# Shaping a nanobody against a DUF1059 protein

A glutamine on a helix of the target, a DUF1059 domain-containing protein, lies at the heart of this binding site. Glutamates and a leucine surround it, and a short strand runs nearby. The binder is a nanobody, numbered sequentially along its chain rather than by an antibody scheme. All structures and binding outcomes here come from computation, not measurement.

Target sequence: MKSMTCKQLGGACDFEFQADTFEEIAELSKQHGMEMYQQQEPAHLDAMAKMQELMKDPAAMQVWYNNKKREFDES

Starting nanobody: QVQLQESGGGLVQAGGSLRLSCVASGRSIEDDITVWFRQAPGKERKFVAAIVGSGTRYAESVKGRFTISRDNAKNTVHLQMNSLKPEDTAVYYCHSRDTKTGEQYWGKGTQVTVSS

Folding the sequences together gives this model.
Amino acid sequence: MKSMTCKQLGGACDFEFQADTFEEIAELSKQHGMEMYQQQEPAHLDAMAKMQELMKDPAAMQVWYNNKKREFDES
Amino acid sequence: QVQLQESGGGLVQAGGSLRLSCVASGRSIEDDITVWFRQAPGKERKFVAAIVGSGTRYAESVKGRFTISRDNAKNTVHLQMNSLKPEDTAVYYCHSRDTKTGEQYWGKGTQVTVSS
């Protein structure tokens, strides 16, 4: 069981996600992001906009994913 | 077709415990992300806990007191609530999202009332 925070995954807060796999961490983070979008929470909307710009390039998205998975694996 | 039904709510004194269940029918929720929300009268609905696979997340206000779990054989997600406080009083809603399709499902809610 390892943990990562919303900020570690490109978000805006200190919410902690706990899971055995990075895929589970990513799903928990996605759900949190959807909740923040629904609430129109300003800091998360700003973080999402920055992430969307980064993710316009599929190669950049894969690099980001691999880097975050490495952070999870080494934690 | 697809239904989520919450149960296990009720009236309990502060310090007590309740165990909520969210039973799904019409499809398996084994691979879903399932979330408990709660809503007090006149307040916004708030996140309580989530589970996907072995992964969990808790609101800070409930960490150490509440535990989310899933029983795949019964197609059910539970919320064990210990050391209950009056501020935990709310209608508790079960929400499930299919992680592959994005389809979302909501239960009708179960009332939890914690008296001092």

Each candidate is compared with the working design, the best one so far, and mutations always refer to the nanobody.

## 1. I33L

In CDR1, I33 rests against the target's L28 and Q31. What happens when its isomer leucine takes over?

The modelled interaction gets weaker, and no reliable pose emerges. Leucine branches farther from the backbone, so it may fit this helical surface differently. The starting nanobody remains the working design.

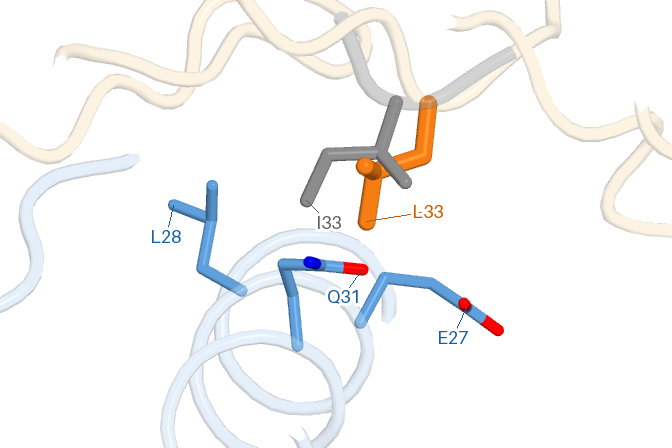
Close-up of I33L near E27, L28 and Q31, with the old side chain gray, the new one orange and target residues blue. Each close-up shows one of several predicted models, with close polar atoms joined by dashes; the text counts only contacts that most of the models share.

## 2. Y58F

Y58 in CDR2 only grazes the target's F15. Does removing its hydroxyl with Y58F matter?

The mutation is predicted to be neutral and is not kept. F58 has no consistent target contact, which suggests that the hydroxyl contributes little.

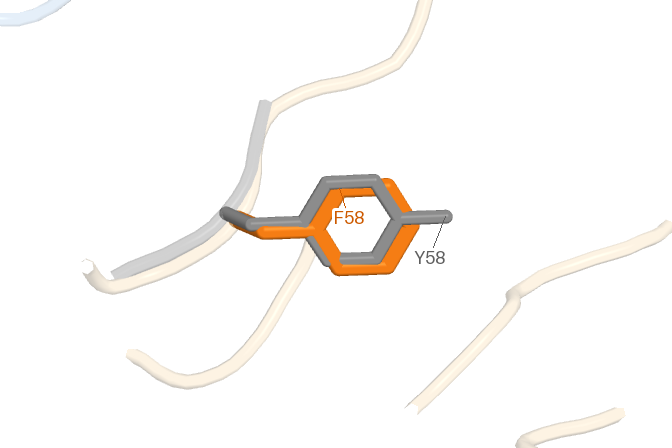
Close-up of Y58F, with no target residue near enough to draw.

## 3. D31N and T99S

D31 in CDR1 makes no lasting contact, while T99 in CDR3 leans on the target's E27. What comes of removing a charge with D31N and a methyl group with T99S?

This candidate is a poorer predicted binder and is dropped. Its pose is uncertain. Lost packing against E27 or an altered CDR1 could be responsible, but the two cannot be separated.

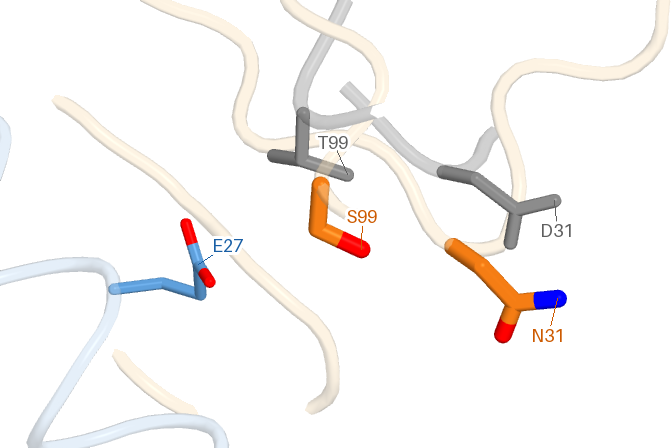
Close-up of T99S and D31N, with the target's E27.

## 4. R97F

R97 in CDR3 forms a salt bridge with the target's E27, hydrogen-bonds to Q31 and lies against M34, though it also sits near the positive K30. How does phenylalanine fare here?

Predicted affinity is far lower, so arginine stays. The model finds no dependable pose. A rigid, uncharged ring can supply neither the salt bridge nor the hydrogen bond, which probably outweighs any relief from repulsion by K30.

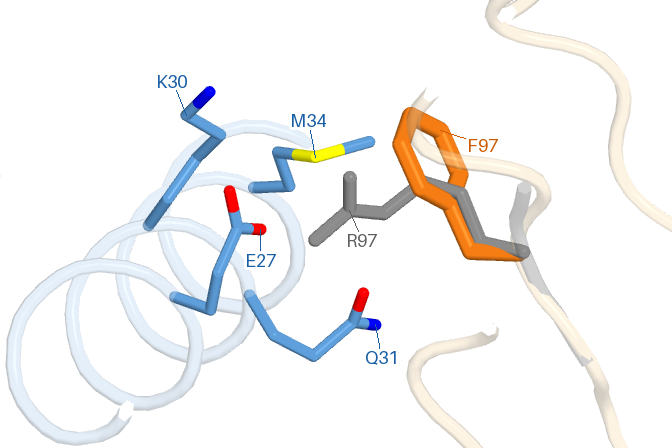
R97F laid onto the earlier pose, beside the target's E27, K30, Q31 and M34.

## 5. S54H and G55T

In CDR2, S54 hydrogen-bonds to the target's D20 and E24 through both side-chain and backbone atoms. G55 brushes Q18, A19, E24 and L28. What do the larger residues of S54H and G55T do?

The pair ranks far worse, with no convincing pose, and is discarded. Histidine may disrupt the short polar contacts, threonine may crowd the turn, or both.

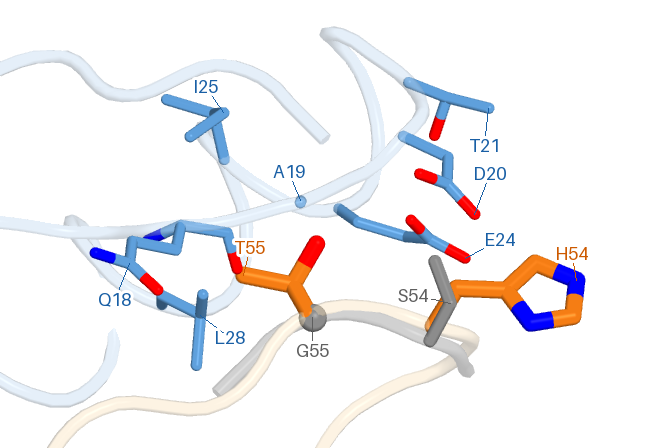
S54H and G55T laid onto the earlier pose, near target residues including Q18, D20, E24 and L28.

## 6. I33V and R97L

I33V shortens the side chain touching the target's L28 and Q31, and R97L replaces the arginine that reaches E27, Q31 and M34. What is their joint effect?

They are predicted to be deleterious, and neither is kept. V33 touches only Q31 and L97 only M34, while the nanobody's R57 gains a hydrogen bond to Q31. That bond apparently cannot make up for the lost packing and polar contacts.

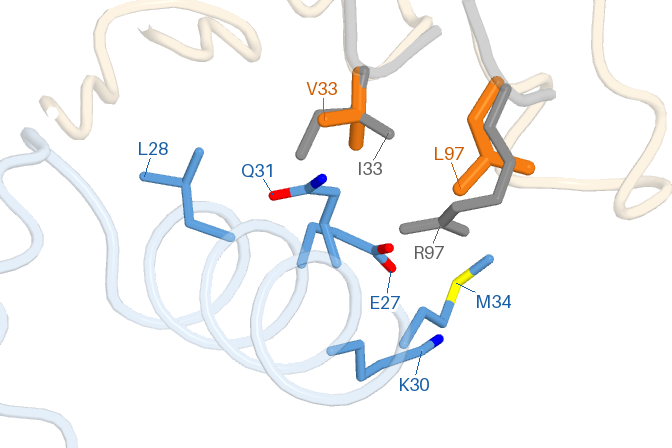
Close-up of R97L and I33V, with the target's E27, L28, K30, Q31 and M34.

## 7. T56I and R97M

T56 in CDR2 shares a backbone hydrogen bond with Q18 on the target's strand. What if it becomes isoleucine while R97, the partner of E27, becomes methionine?

The modelled interaction gets much weaker, and the working design stands. No pose is trustworthy. Methionine is long and flexible but uncharged, so the missing salt bridge is a plausible cause, although T56I may contribute.

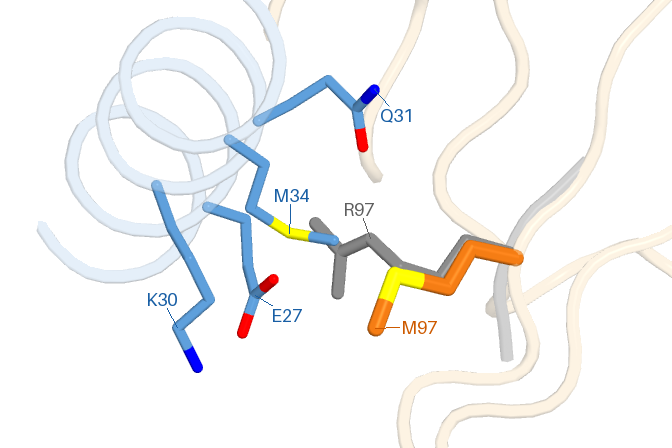
R97M laid onto the earlier pose, beside the target's E27, K30, Q31 and M34.

## 8. V52A and G53R

V52 in CDR2 nestles against the target's E24, E27 and L28, and G53 just reaches E24. How does shrinking one with V52A and enlarging the other with G53R play out?

Predicted affinity is about the same, and the pair is not adopted. The nanobody takes a different pose, with A52 against the target's E35 and R53 skimming it. The tie therefore does not show that the original arrangement tolerates these residues.

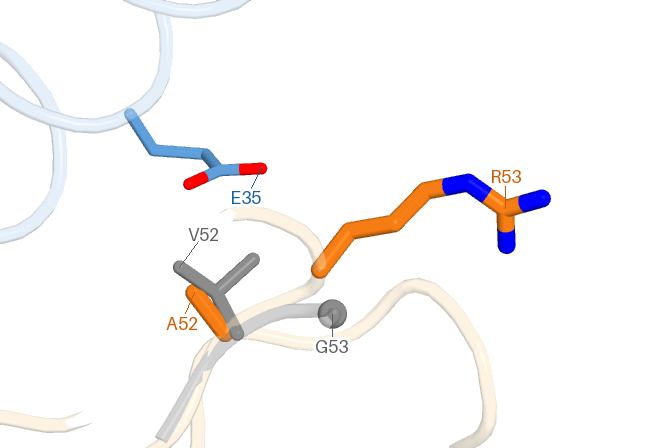
V52A and G53R near the target's E35, with the old binder laid onto the new pose.

## 9. V52Y and G53Y

The same two positions, facing the target's E24, E27 and L28, now both receive tyrosine. What do two aromatic rings bring?

The result is a much poorer predicted binder, which is set aside. It has no clear pose, perhaps because the rings are too bulky for a loop lying so close to the helix. Neither can be blamed individually.

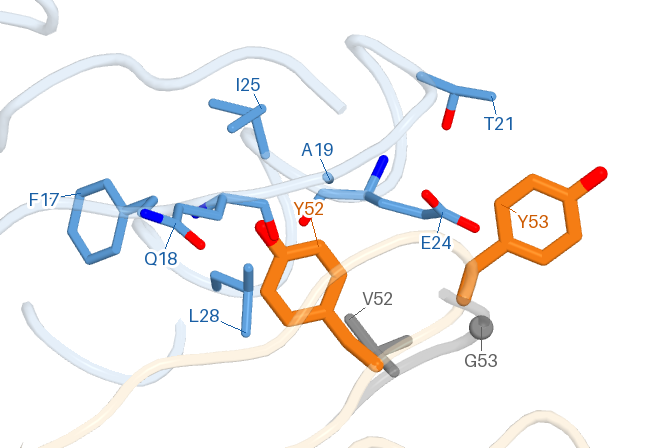
V52Y and G53Y laid onto the earlier pose, near target residues including F17, Q18, E24 and L28.

## 10. G53V

What if G53, with its slight contact to the target's E24, changes to valine on its own?

G53V is predicted to be strongly deleterious, so glycine stays. The nanobody no longer docks convincingly. The original pose may need glycine's small size or backbone freedom, which fits arginine having been accommodated only in another pose.

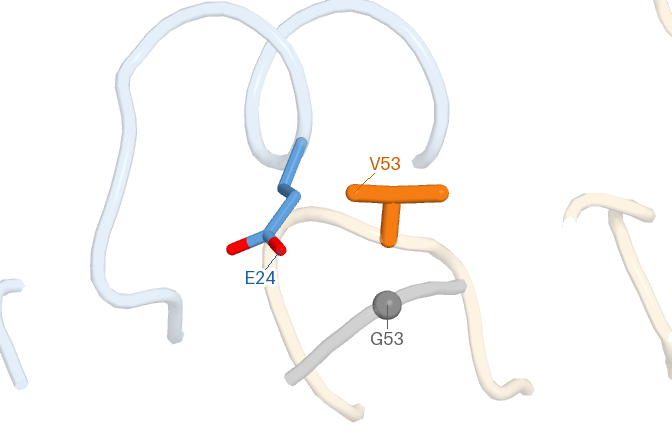
G53V laid onto the earlier pose, beside the target's E24.

## 11. G55V

G55 lightly touches the target's Q18, A19, E24 and L28. How does valine behave between strand and helix?

It ranks far worse, without a settled pose, and is rejected. Both branched replacements tried here accompany large losses, suggesting that this glycine allows a close approach or a tight turn.

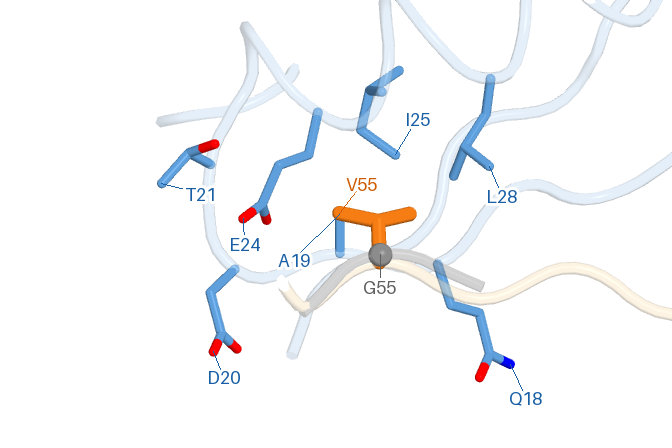
G55V laid onto the earlier pose, near target residues including Q18, A19, E24 and L28.

## 12. T56Y

T56 holds the target's Q18 through its backbone alone. What does a tyrosine side chain change?

Predicted affinity is higher, and this candidate becomes the working design. Y56 keeps the backbone bond, adds another hydrogen bond to Q18 and lies against M1 and Q18. The strand's edge seems to have room for a larger side chain, though the new contacts need not be the cause of the gain.

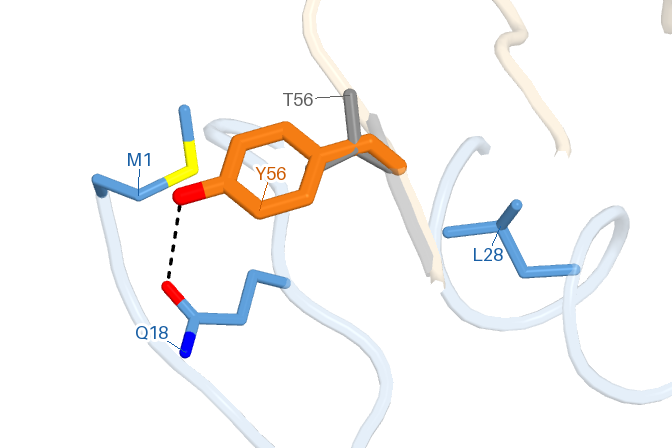
Close-up of T56Y, with the target's M1, Q18 and L28.

## 13. I33L with Y56 in place

I33 still sits against the target's L28 and Q31. Does I33L behave differently in the new working design?

The modelled interaction again gets weaker, and the mutation is dropped. L33 contacts E27 and Q31 instead, while the nanobody's R97 moves away from K30 and loses its bonds to E27 and Q31. Leucine may be displacing the arginine.

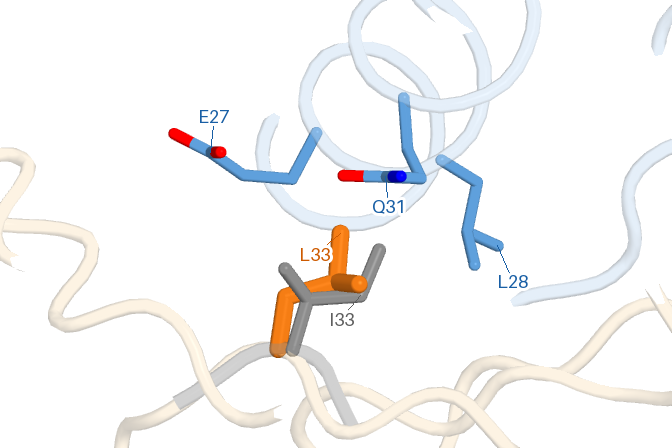
Close-up of I33L, with the target's E27, L28 and Q31.

## 14. I33L and T99V

I33L, at the contact with the target's L28 and Q31, now comes with T99V, which swaps a hydroxyl for a methyl beside E27. How does the combination do?

It too is a poorer predicted binder and is not retained. L33 again meets E27 and Q31, and V99 still touches E27. Since I33L alone is also unfavorable, valine shows no clear effect of its own.

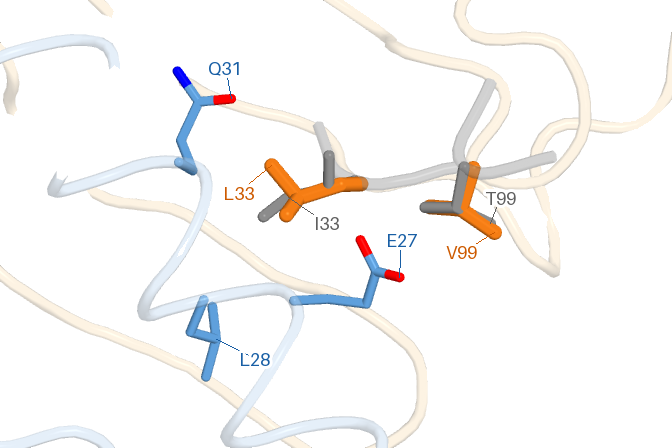
Close-up of I33L and T99V, with the target's E27, L28 and Q31.

## 15. I33L and R57S

R57 in CDR2 lies against the target's F17 and H32 and forms a salt bridge with E35. What follows when R57S accompanies I33L, at the contact with L28 and Q31?

The modelled interaction gets much stronger, and both mutations enter the working design. S57 sits against F15 and F17, L33 touches E27 and Q31, and the nanobody's R97 loses its hydrogen bond to Q31.

Because I33L alone is deleterious in this background, R57S probably drives the gain, by itself or in concert with leucine. A small residue may settle against the two phenylalanines more easily than a long, charged one, even at the cost of a salt bridge.

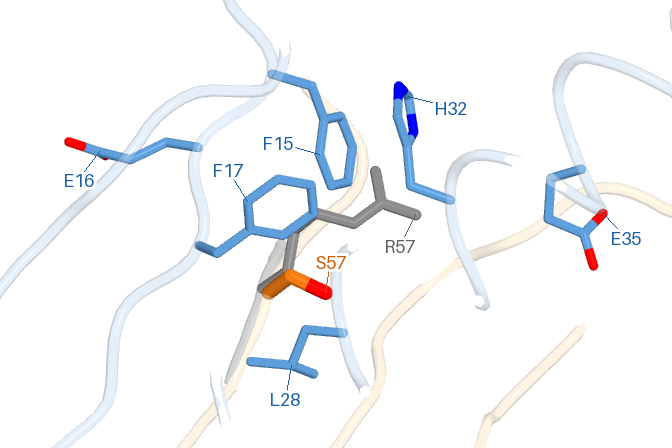
Close-up of R57S, with the target's F15, E16, F17, L28, H32 and E35.

## 16. Y56L

Y56 touches the target's M1 and hydrogen-bonds to Q18. What does leucine do in its place?

Y56L is predicted to be neutral, so tyrosine stays. L56 keeps only the backbone bond to Q18. Elsewhere in the nanobody, S54 gains contacts with D20 and S57 loses F17. Tyrosine's extra contacts thus appear dispensable here, or are offset by these shifts.

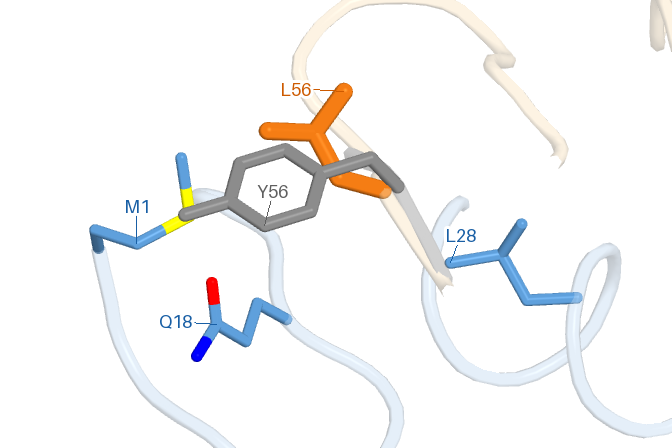
Close-up of Y56L, with the target's M1, Q18 and L28.

## What this target wants

The best design is candidate 15, carrying I33L, T56Y and R57S. It is a far better predicted binder than the start, and its modelled interface is moderately confident.

Final nanobody: QVQLQESGGGLVQAGGSLRLSCVASGRSIEDDLTVWFRQAPGKERKFVAAIVGSGYSYAESVKGRFTISRDNAKNTVHLQMNSLKPEDTAVYYCHSRDTKTGEQYWGKGTQVTVSS

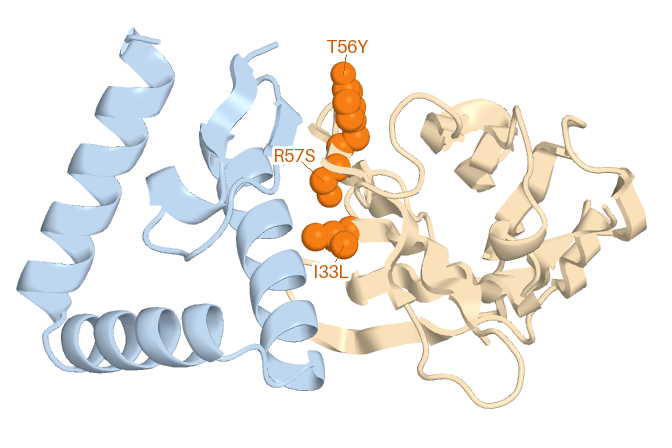
The final complex, with the target pale blue, the binder pale orange and side chains that differ from the start as orange spheres.

Along the target's strand, the predictions favor a backbone hydrogen bond from position 56 to Q18, with tyrosine or leucine as the side chain. They also favor a small serine at 57 against F15 and F17, tested only alongside L33.

On the helical face, they favor arginine at 97 to pair with E27, with aliphatic residues at 33 and 35 against Q31. In CDR2, compact V52 packs against E24, E27 and L28, and small, polar S54 bonds to D20 and E24. The framework completes the modelled interface, although these positions are untested: F37 and F47 lie against the target's E35, R45 pairs with E35, and K63 pairs with E16.

The predictions argue against hydrophobic replacements for R97, against I33L without R57S, and against added bulk across positions 52 to 55 in this pose. Above all, they favor keeping G53 and G55, which hardly touch the target yet suffer large predicted losses when changed to valine.